A binder for universal stress protein YxiE has to pair with an exposed strand, cover the nonpolar side chains around it, and accommodate the charged and polar groups at the rim. The difficulty is to bury the greasy surface without leaving polar atoms stranded. Every outcome and structure described here was a computer's prediction, and none came from an experiment.

Target sequence: MADQPLYIIGVDGSACSKRAVEFCARHAQQTGAKLLLATIVHWSGFAPLSVEEAMRRPIDKQQEERVARETVLEPLVKLANDLGVEPVETYYSWGHPAHSLAHLAKERKAEMIFVGRRGHSALSDLLLGSVANSLAHISDVPVVLVP

Starting binder, a 74-residue miniprotein: SADENYRRVMRILSRFGKVEEVDVPAEADEEFDEPPRRLRGVGPSGLVLYLPVDEDGRPYLTPSQLRTLEAILQ

This is the structural model for those sequences.
Amino acid sequence: MADQPLYIIGVDGSACSKRAVEFCARHAQQTGAKLLLATIVHWSGFAPLSVEEAMRRPIDKQQEERVARETVLEPLVKLANDLGVEPVETYYSWGHPAHSLAHLAKERKAEMIFVGRRGHSALSDLLLGSVANSLAHISDVPVVLVP
Amino acid sequence: SADENYRRVMRILSRFGKVEEVDVPAEADEEFDEPPRRLRGVGPSGLVLYLPVDEDGRPYLTPSQLRTLEAILQ
């Protein structure tokens, strides 16, 4: 039995991530691929501007994961399901987004990695663009940037 | 064979408007690693593809990866 292809989609809840999921879901219907939606929570210890901001950072990693699953992953799973793709696997990790996605793709023998080419906010655009450049450097599988 | 694979990959890439070899800078400066080179394609509607290449600059894609690439370019 031929293995189903696996597409990994790096997502951050932006409009561009939604377009990437829609793109993959439509093509997965043709190719028979499975989807894995991955969100990587980036540690932004470089970003705190003050002690007050640092003290207000999420204290509980379990709560951070629950929020990411509820606000990013679950809505995108429903989007893919509405487009006829199920089951849809999800992945959450704390770490460097590009390294985590590349490692996951290698570990899971993913066929390709997809990320949105553009985010909808300045912060999302910066992080996503940096992730795409880093992925191009370290990924052993093709990387597709979806506009 | 590797040669047949290469020809198939290049035939698919010819459907992109511009395909070029790029050097992608490493995020970390590591003495023991050289940054790998990639083929970068910009397709219709703004789709961007990066393909890894071997030491000779040749891409290789599995048959399943080729089918996916053909599907997303239609």
């Amino acid at each position: 039995m031929a293995d189903q292809p696996l597409y990994i989609i790096g997502v951050d809840g932006s409009a561009c991530s939604k377009r990437a999921v829609e793109f993959c879901a439509r093509h997965a219907q043709q190719t028979g691929a499975k989807l894995l939606l991955a969100t990587i929570v980036h540690w932004s210890g470089f970003a705190p501007l003050s002690v007050e901001e640092a003290m207000r950072r999420p204290i509980d990693k379990q709560q951070e994961e629950r929020v990411a699953r509820e606000t990013v992953l679950e809505p995108l799973v429903k989007l893919a399901n509405d487009l006829g793709v199920e089951p849809v696997e999800t992945y959450y990790s704390w770490g460097h987004p590009a390294h985590s996605l590349a490692h996951l793709a290698k570990e899971r023998k993913a066929e390709m990695i997809f990320v949105g080419r553009r985010g909808h906010s300045a912060l999302s655009d910066l992080l996503l663009g940096s992730v795409a450049n880093s992925l191009a450097h370290i990924s052993d599988v093709p990387v597709v940037l979806v506009p | 064979s590797a040669d047949e694979n290469y020809r198939r990959v290049m035939r698919i890439l010819s459907r992109f408007g511009k395909v070029e070899e790029v050097d992608v800078p490493a995020e970390a400066d590591e003495e023991f690693d050289e940054p790998p080179r990639r083929l970068r394609g910009v397709g219709p509607s703004g789709l961007v593809l990066y393909l890894p290449v071997d030491e000779d600059g040749r891409p290789y894609l599995t048959p399943s990866q080729l089918r996916t690439l053909e599907a997303i370019l239609q």

In the starting model, the binder's third strand paired with target Val143 and Leu145, its second helix lay across target Tyr7, Glu111 and Met112, and its first two strands and the loop between them met the helix bearing target His137. Each step was built on the template, meaning the best design so far, and compared with it.

The first step put valine in place of Tyr50, in the pairing strand, and tyrosine in place of Leu69, in the second helix. Once these edits were introduced, the binder became a much weaker binder in the prediction. Val50 kept the backbone bond to target Val143, and Tyr69 reached beyond Met112 to Pro142 and Val144. However, binder Val24 and Ala26 lost contacts around target His137. The bulkier helix residue may have shifted the binder, though neither edit was tested alone.

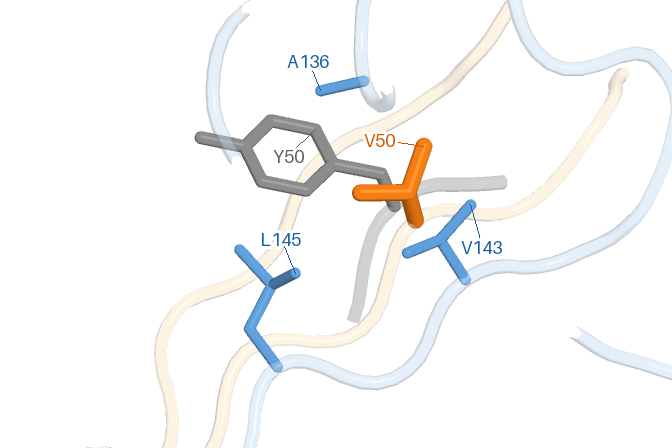
Valine in place of Tyr50 near target Ala136, Val143 and Leu145, with the old side chain gray, the new one orange and target residues blue. Here and below, any dashes link polar atoms that lie close in one sampled model; only those that persist from model to model count as bonds in the text.

The next step placed tyrosine at Pro35, serine at Arg38, alanine at Val48 and arginine at Gln65. On this prediction, the four edits would make binding weaker. Arg38, in the second strand, had hydrogen-bonded to the backbone of target Ala136, His137 and Ser139, whereas the short serine reached only Ala136. Ala48 kept its strand pairing but lost target Arg117. Tyr35 remained peripheral, and Arg65's wider reach across target Met112, Val141 and Pro142 did not rescue the combination.

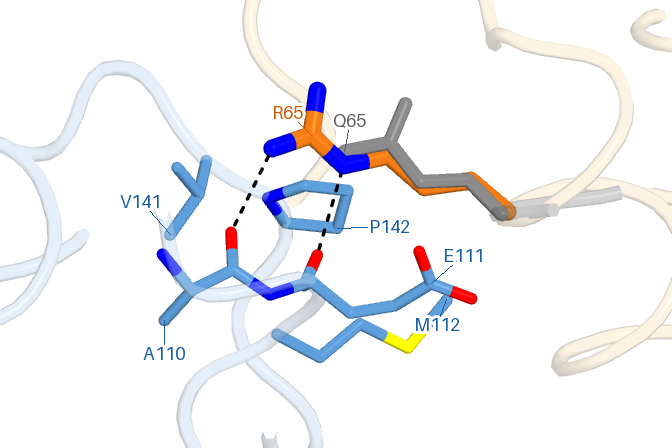
Arginine in place of Gln65, with target Ala110, Glu111, Met112, Val141 and Pro142.

Asparagine in place of Val24, threonine in place of Leu51, tyrosine in place of Ser64 and histidine in place of Gln65 came next. With these, the modelled interaction weakened greatly. Asn24 lost target Ala136, Thr51 scarcely reached Pro142, and Tyr64 gave up a hydrogen bond to Glu111, although His65 bonded to that glutamate. Making two nonpolar strand contacts polar was plausibly costly, but the blame could not be divided.

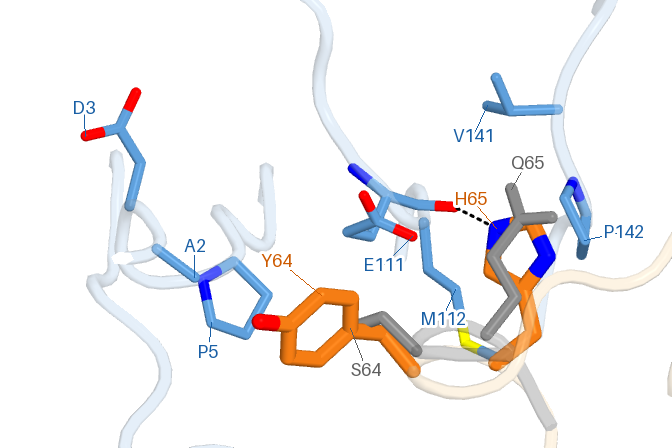
Histidine in place of Gln65 and tyrosine in place of Ser64, near target Pro5, Glu111, Met112 and Pro142.

With asparagine in place of Leu47 and proline in place of Ala71, the binder was predicted to become a much weaker one. Leu47, in the pairing strand, had rested on target Phe23, Val144 and Val146, a greasy patch that the polar asparagine only grazed. Pro71 touched target His27, but proline lacks the amide hydrogen that a helix uses, so it may also have strained the second helix.

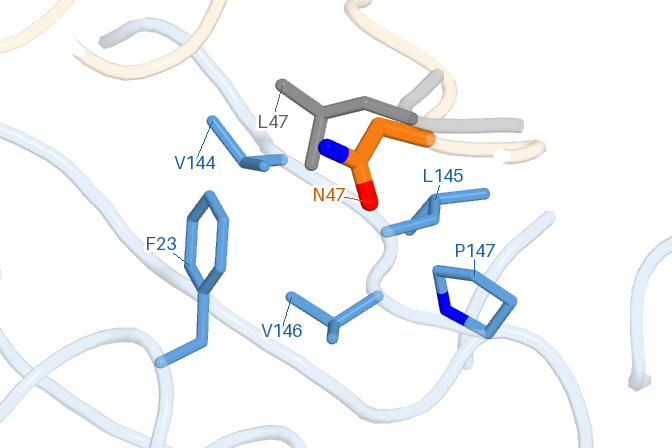
Asparagine in place of Leu47, with target Phe23 and Val144 through Pro147.

On the next prediction, tyrosine in place of Gln65, alone, would make binding much weaker. Glutamine had hydrogen-bonded to the backbone of target Glu111. Tyrosine touched Glu111 and Pro142 but bonded only through its own backbone, and farther along the helix binder Ile72 lost target Val144. As with arginine and histidine here, a bulkier residue may have disturbed how the helix sat.

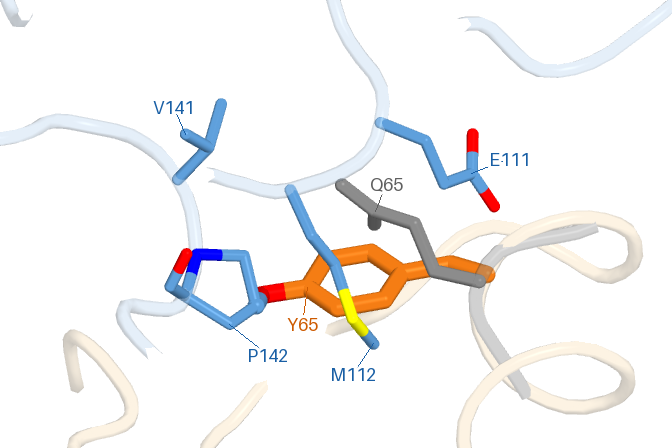
Tyrosine in place of Gln65, beside target Glu111, Met112, Val141 and Pro142.

Once glycine was introduced in place of Leu47, the computed interaction weakened. With no side chain, this position no longer covered target Phe23, Val144 and Val146. This single edit supported what the asparagine had suggested, that leucine contributed by burying nonpolar surface. Glycine's flexibility may also have loosened the strand.

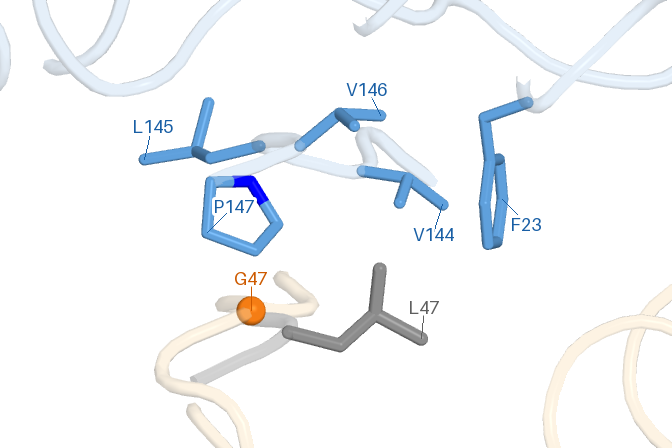
Glycine in place of Leu47, opposite target Phe23 and Val144 through Pro147.

With alanine in place of Gly41, the binder was predicted to become a tighter binder. Neither residue made lasting contact with the target, so the interface offered no explanation. Alanine restricts the backbone more than glycine and may have steadied the second strand. This design became the template.

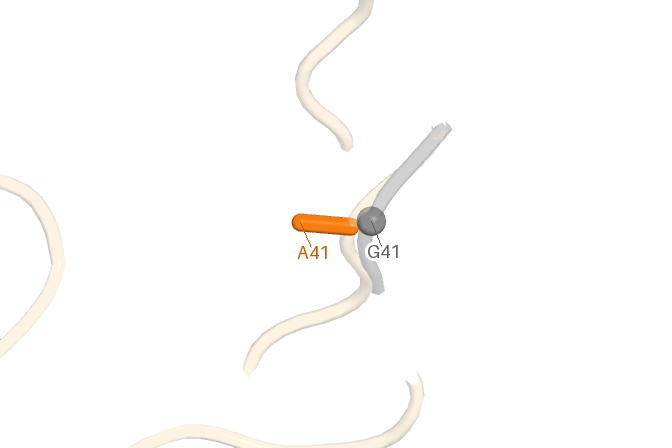
Alanine in place of Gly41, with no target residue close enough to be drawn.

Valine in place of Thr68, in the second helix, would make binding weaker according to the model. The two residues are nearly the same shape, and valine still lay against target Tyr7 and Met112. It could not, however, replace threonine's hydrogen bond to Tyr7, which suggested that the hydroxyl mattered at this partly polar spot.

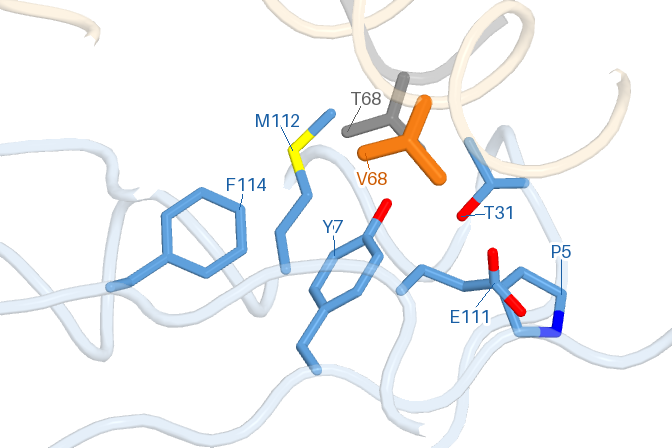
Valine in place of Thr68, among target Pro5, Tyr7, Thr31, Glu111, Met112 and Phe114.

Once valine replaced Pro36 and aspartate replaced Pro52, the predicted interaction strengthened. Val36 touched target His137 as proline had, but valine suits a strand better, and nearby binder Glu34 gained a backbone hydrogen bond to His137. Asp52, in the loop after the pairing strand, sat near the like charge of target Asp140, normally a liability, while binder Arg38 gained a salt bridge to Asp140. Both edits entered the template.

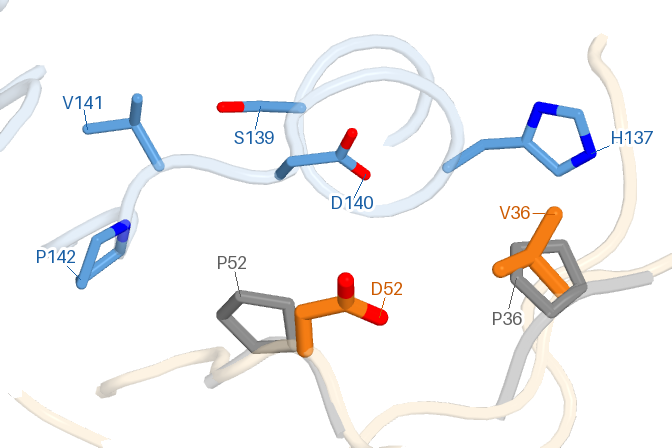
Aspartate in place of Pro52 and valine in place of Pro36, with target His137 and Ser139 through Pro142.

With proline restored in place of Asp52, the binder became neither tighter nor weaker in the prediction. Proline removed the like-charge pairing and lay against target Asp140, Val141 and Pro142, but the Arg38 salt bridge disappeared. Because undoing this edit cost little, Val36 was the likelier source of the preceding gain. The template kept Asp52.

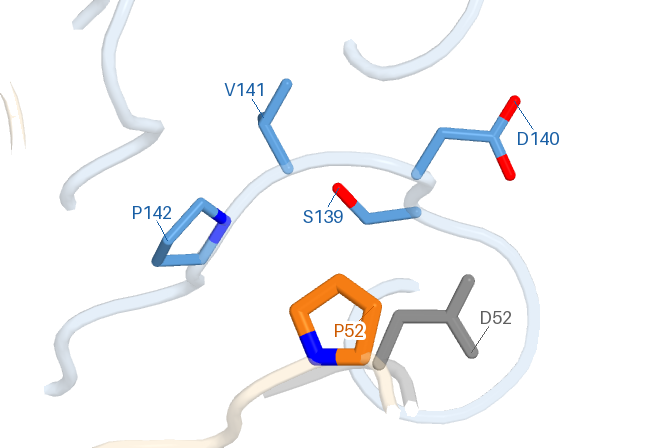
Proline in place of Asp52, alongside target Ser139, Asp140, Val141 and Pro142.

The following step paired proline in place of Ala26 with proline in place of Asp52. On this prediction, they would leave binding about the same. Pro52 behaved as before, and Pro26 took over alanine's loop contact with target His137, while binder Glu27 gained a hydrogen bond to target His96. The loop seemed to tolerate proline without clear benefit, and the template stood.

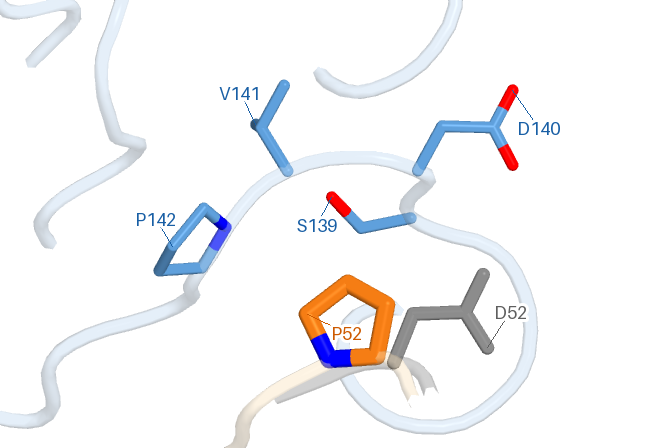
Proline in place of Asp52, shown against target Ser139 through Pro142.

Isoleucine in place of Val9, proline in place of Ala26, threonine in place of Val42 and valine in place of Leu49 were then introduced together, and the modelled interaction strengthened. Ile9, in the first helix, stayed away from the target, Pro26 kept the His137 contact, and Thr42 only brushed Arg117. Val49 settled against target Val144, which leucine had merely skimmed. A strand-favoring valine fitting more closely was a plausible cause, but it was not isolated. All four edits joined the template.

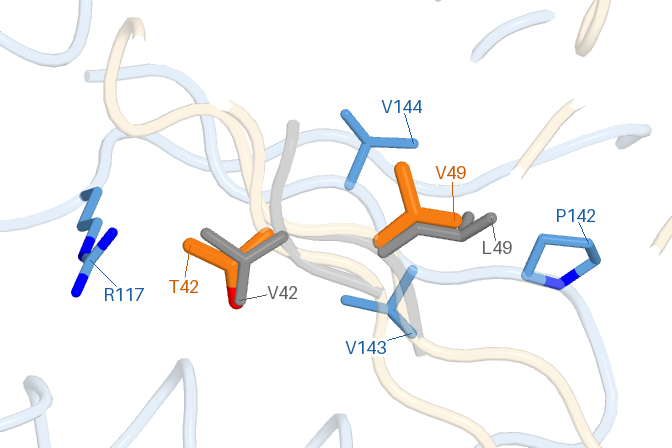
Valine in place of Leu49 and threonine in place of Val42, near target Arg117, Pro142, Val143 and Val144.

With tryptophan in place of Glu30 and lysine in place of Gly46, the binder was expected to be neither tighter nor weaker. In the loop, Trp30 traded a hydrogen bond with target His99 for contact with His96. At the start of the pairing strand, Lys46 kept the backbone bond to target Arg117 and added contact with Pro147. Gains and losses may have cancelled, and neither edit was kept.

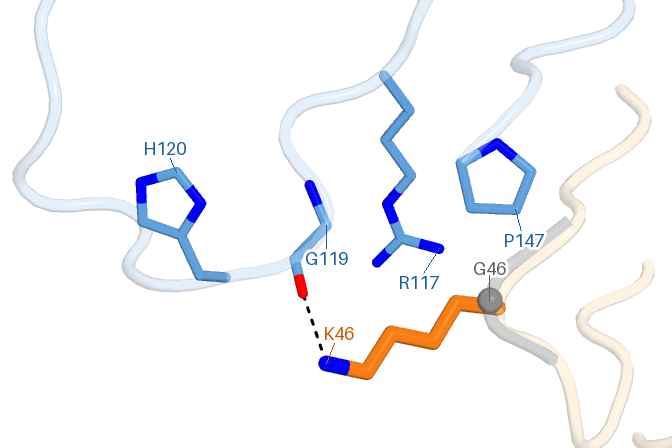
Lysine in place of Gly46, near target Arg117, Gly119, His120 and Pro147.

On the prediction for threonine in place of Pro25 and histidine in place of Thr68, binding would be weaker. His68 still bonded to target Tyr7, but lost the hydrogen bond to Glu111 and the contact with Met112. Thr25 made a backbone bond to target Asn133, while binder Glu27 moved from His96 and Ser134 toward Ser130 and Asn133. Either the larger ring or the rearranged loop could have been responsible.

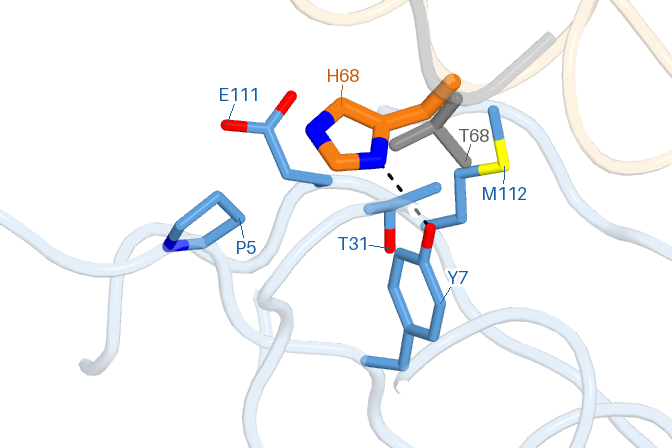
Histidine in place of Thr68, with target Pro5, Tyr7, Thr31, Glu111 and Met112.

Once alanine replaced Pro35 and tyrosine replaced Leu47, the predicted interaction weakened. Ala35, like the loop proline, hardly met target His137. Tyr47 retained target Val146 and Pro147 but lost Phe23 and Val144. Together with the asparagine and glycine results, this suggested that the patch needed leucine's branched, nonpolar shape, which a flat ring did not supply.

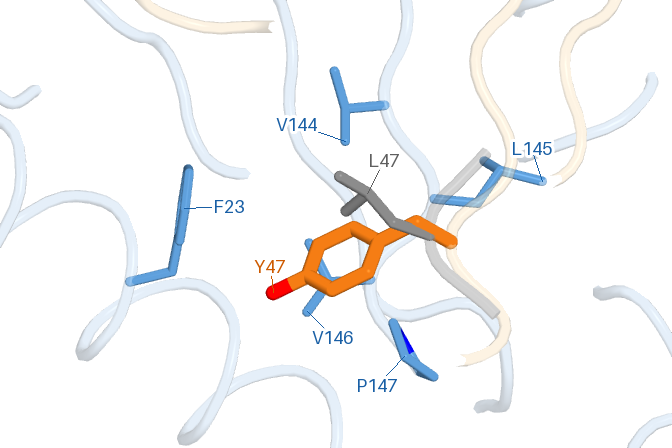
Tyrosine in place of Leu47, facing target Phe23 and Val144 through Pro147.

With serine in place of Thr68 and arginine in place of Ala71, the binder was predicted to become a much weaker binder. Ser68 kept both hydrogen bonds but no longer nestled against target Tyr7 and Glu111. Arg71 touched target Thr31 and lost alanine's backbone bond to His27, while binder Ile72 left Val144. A missing methyl group and a bulky neighbor may both have unsettled the helix.

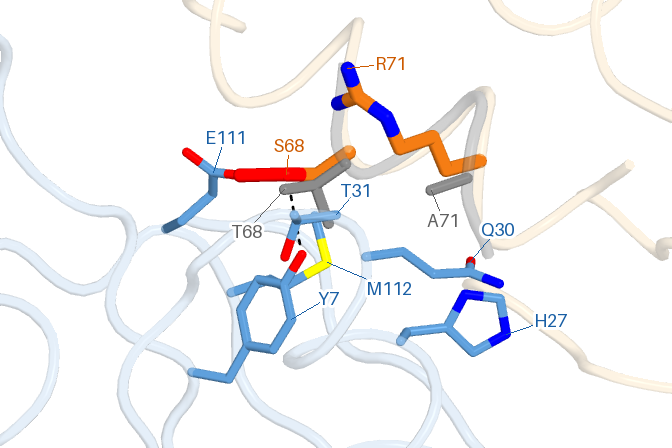
Serine in place of Thr68 and arginine in place of Ala71, with target Tyr7, His27, Gln30, Thr31, Glu111 and Met112.

The best design was the template carrying Ile9, Pro26, Val36, Ala41, Thr42, Val49 and Asp52. It was predicted to bind far better than the starting binder, with a confidently modelled interface.

Its sequence: SADENYRRIMRILSRFGKVEEVDVPPEADEEFDEPVRRLRATGPSGLVVYLDVDEDGRPYLTPSQLRTLEAILQ

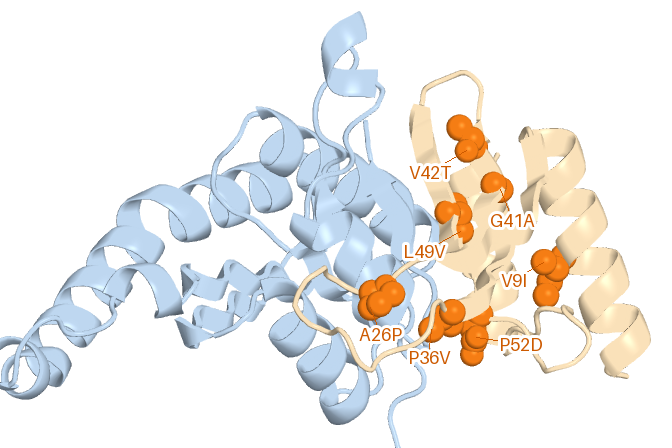
The whole final complex, with the target pale blue, the binder pale orange and side chains that differ from the start as orange spheres.

Overall, the predictions favored a binder strand paired through Val48 and Tyr50 with target Leu145 and Val143, with leucine at position 47 covering target Phe23, Val144 and Val146. In the second helix they favored glutamine at 65 against target Glu111, and threonine at 68, whose hydroxyl and methyl together appeared to suit target Tyr7, Glu111 and Met112. Around target His137, the best design held nonpolar residues at 24, 26 and 36 and a long arginine at 38 to reach the target backbone.

The gains came with modest edits in or beside the binder's strands: alanine at 41 and, within groups, valines at 36 and 49. Position 52 accepted either aspartate or proline. The predictions argued against shrinking Leu47 or making it polar or aromatic, against removing the hydroxyl at 68, and against an aromatic ring at 65. Less certainly, since those edits came in groups, they also disfavored shortening Arg38 and adding bulk elsewhere on the second helix's contact face.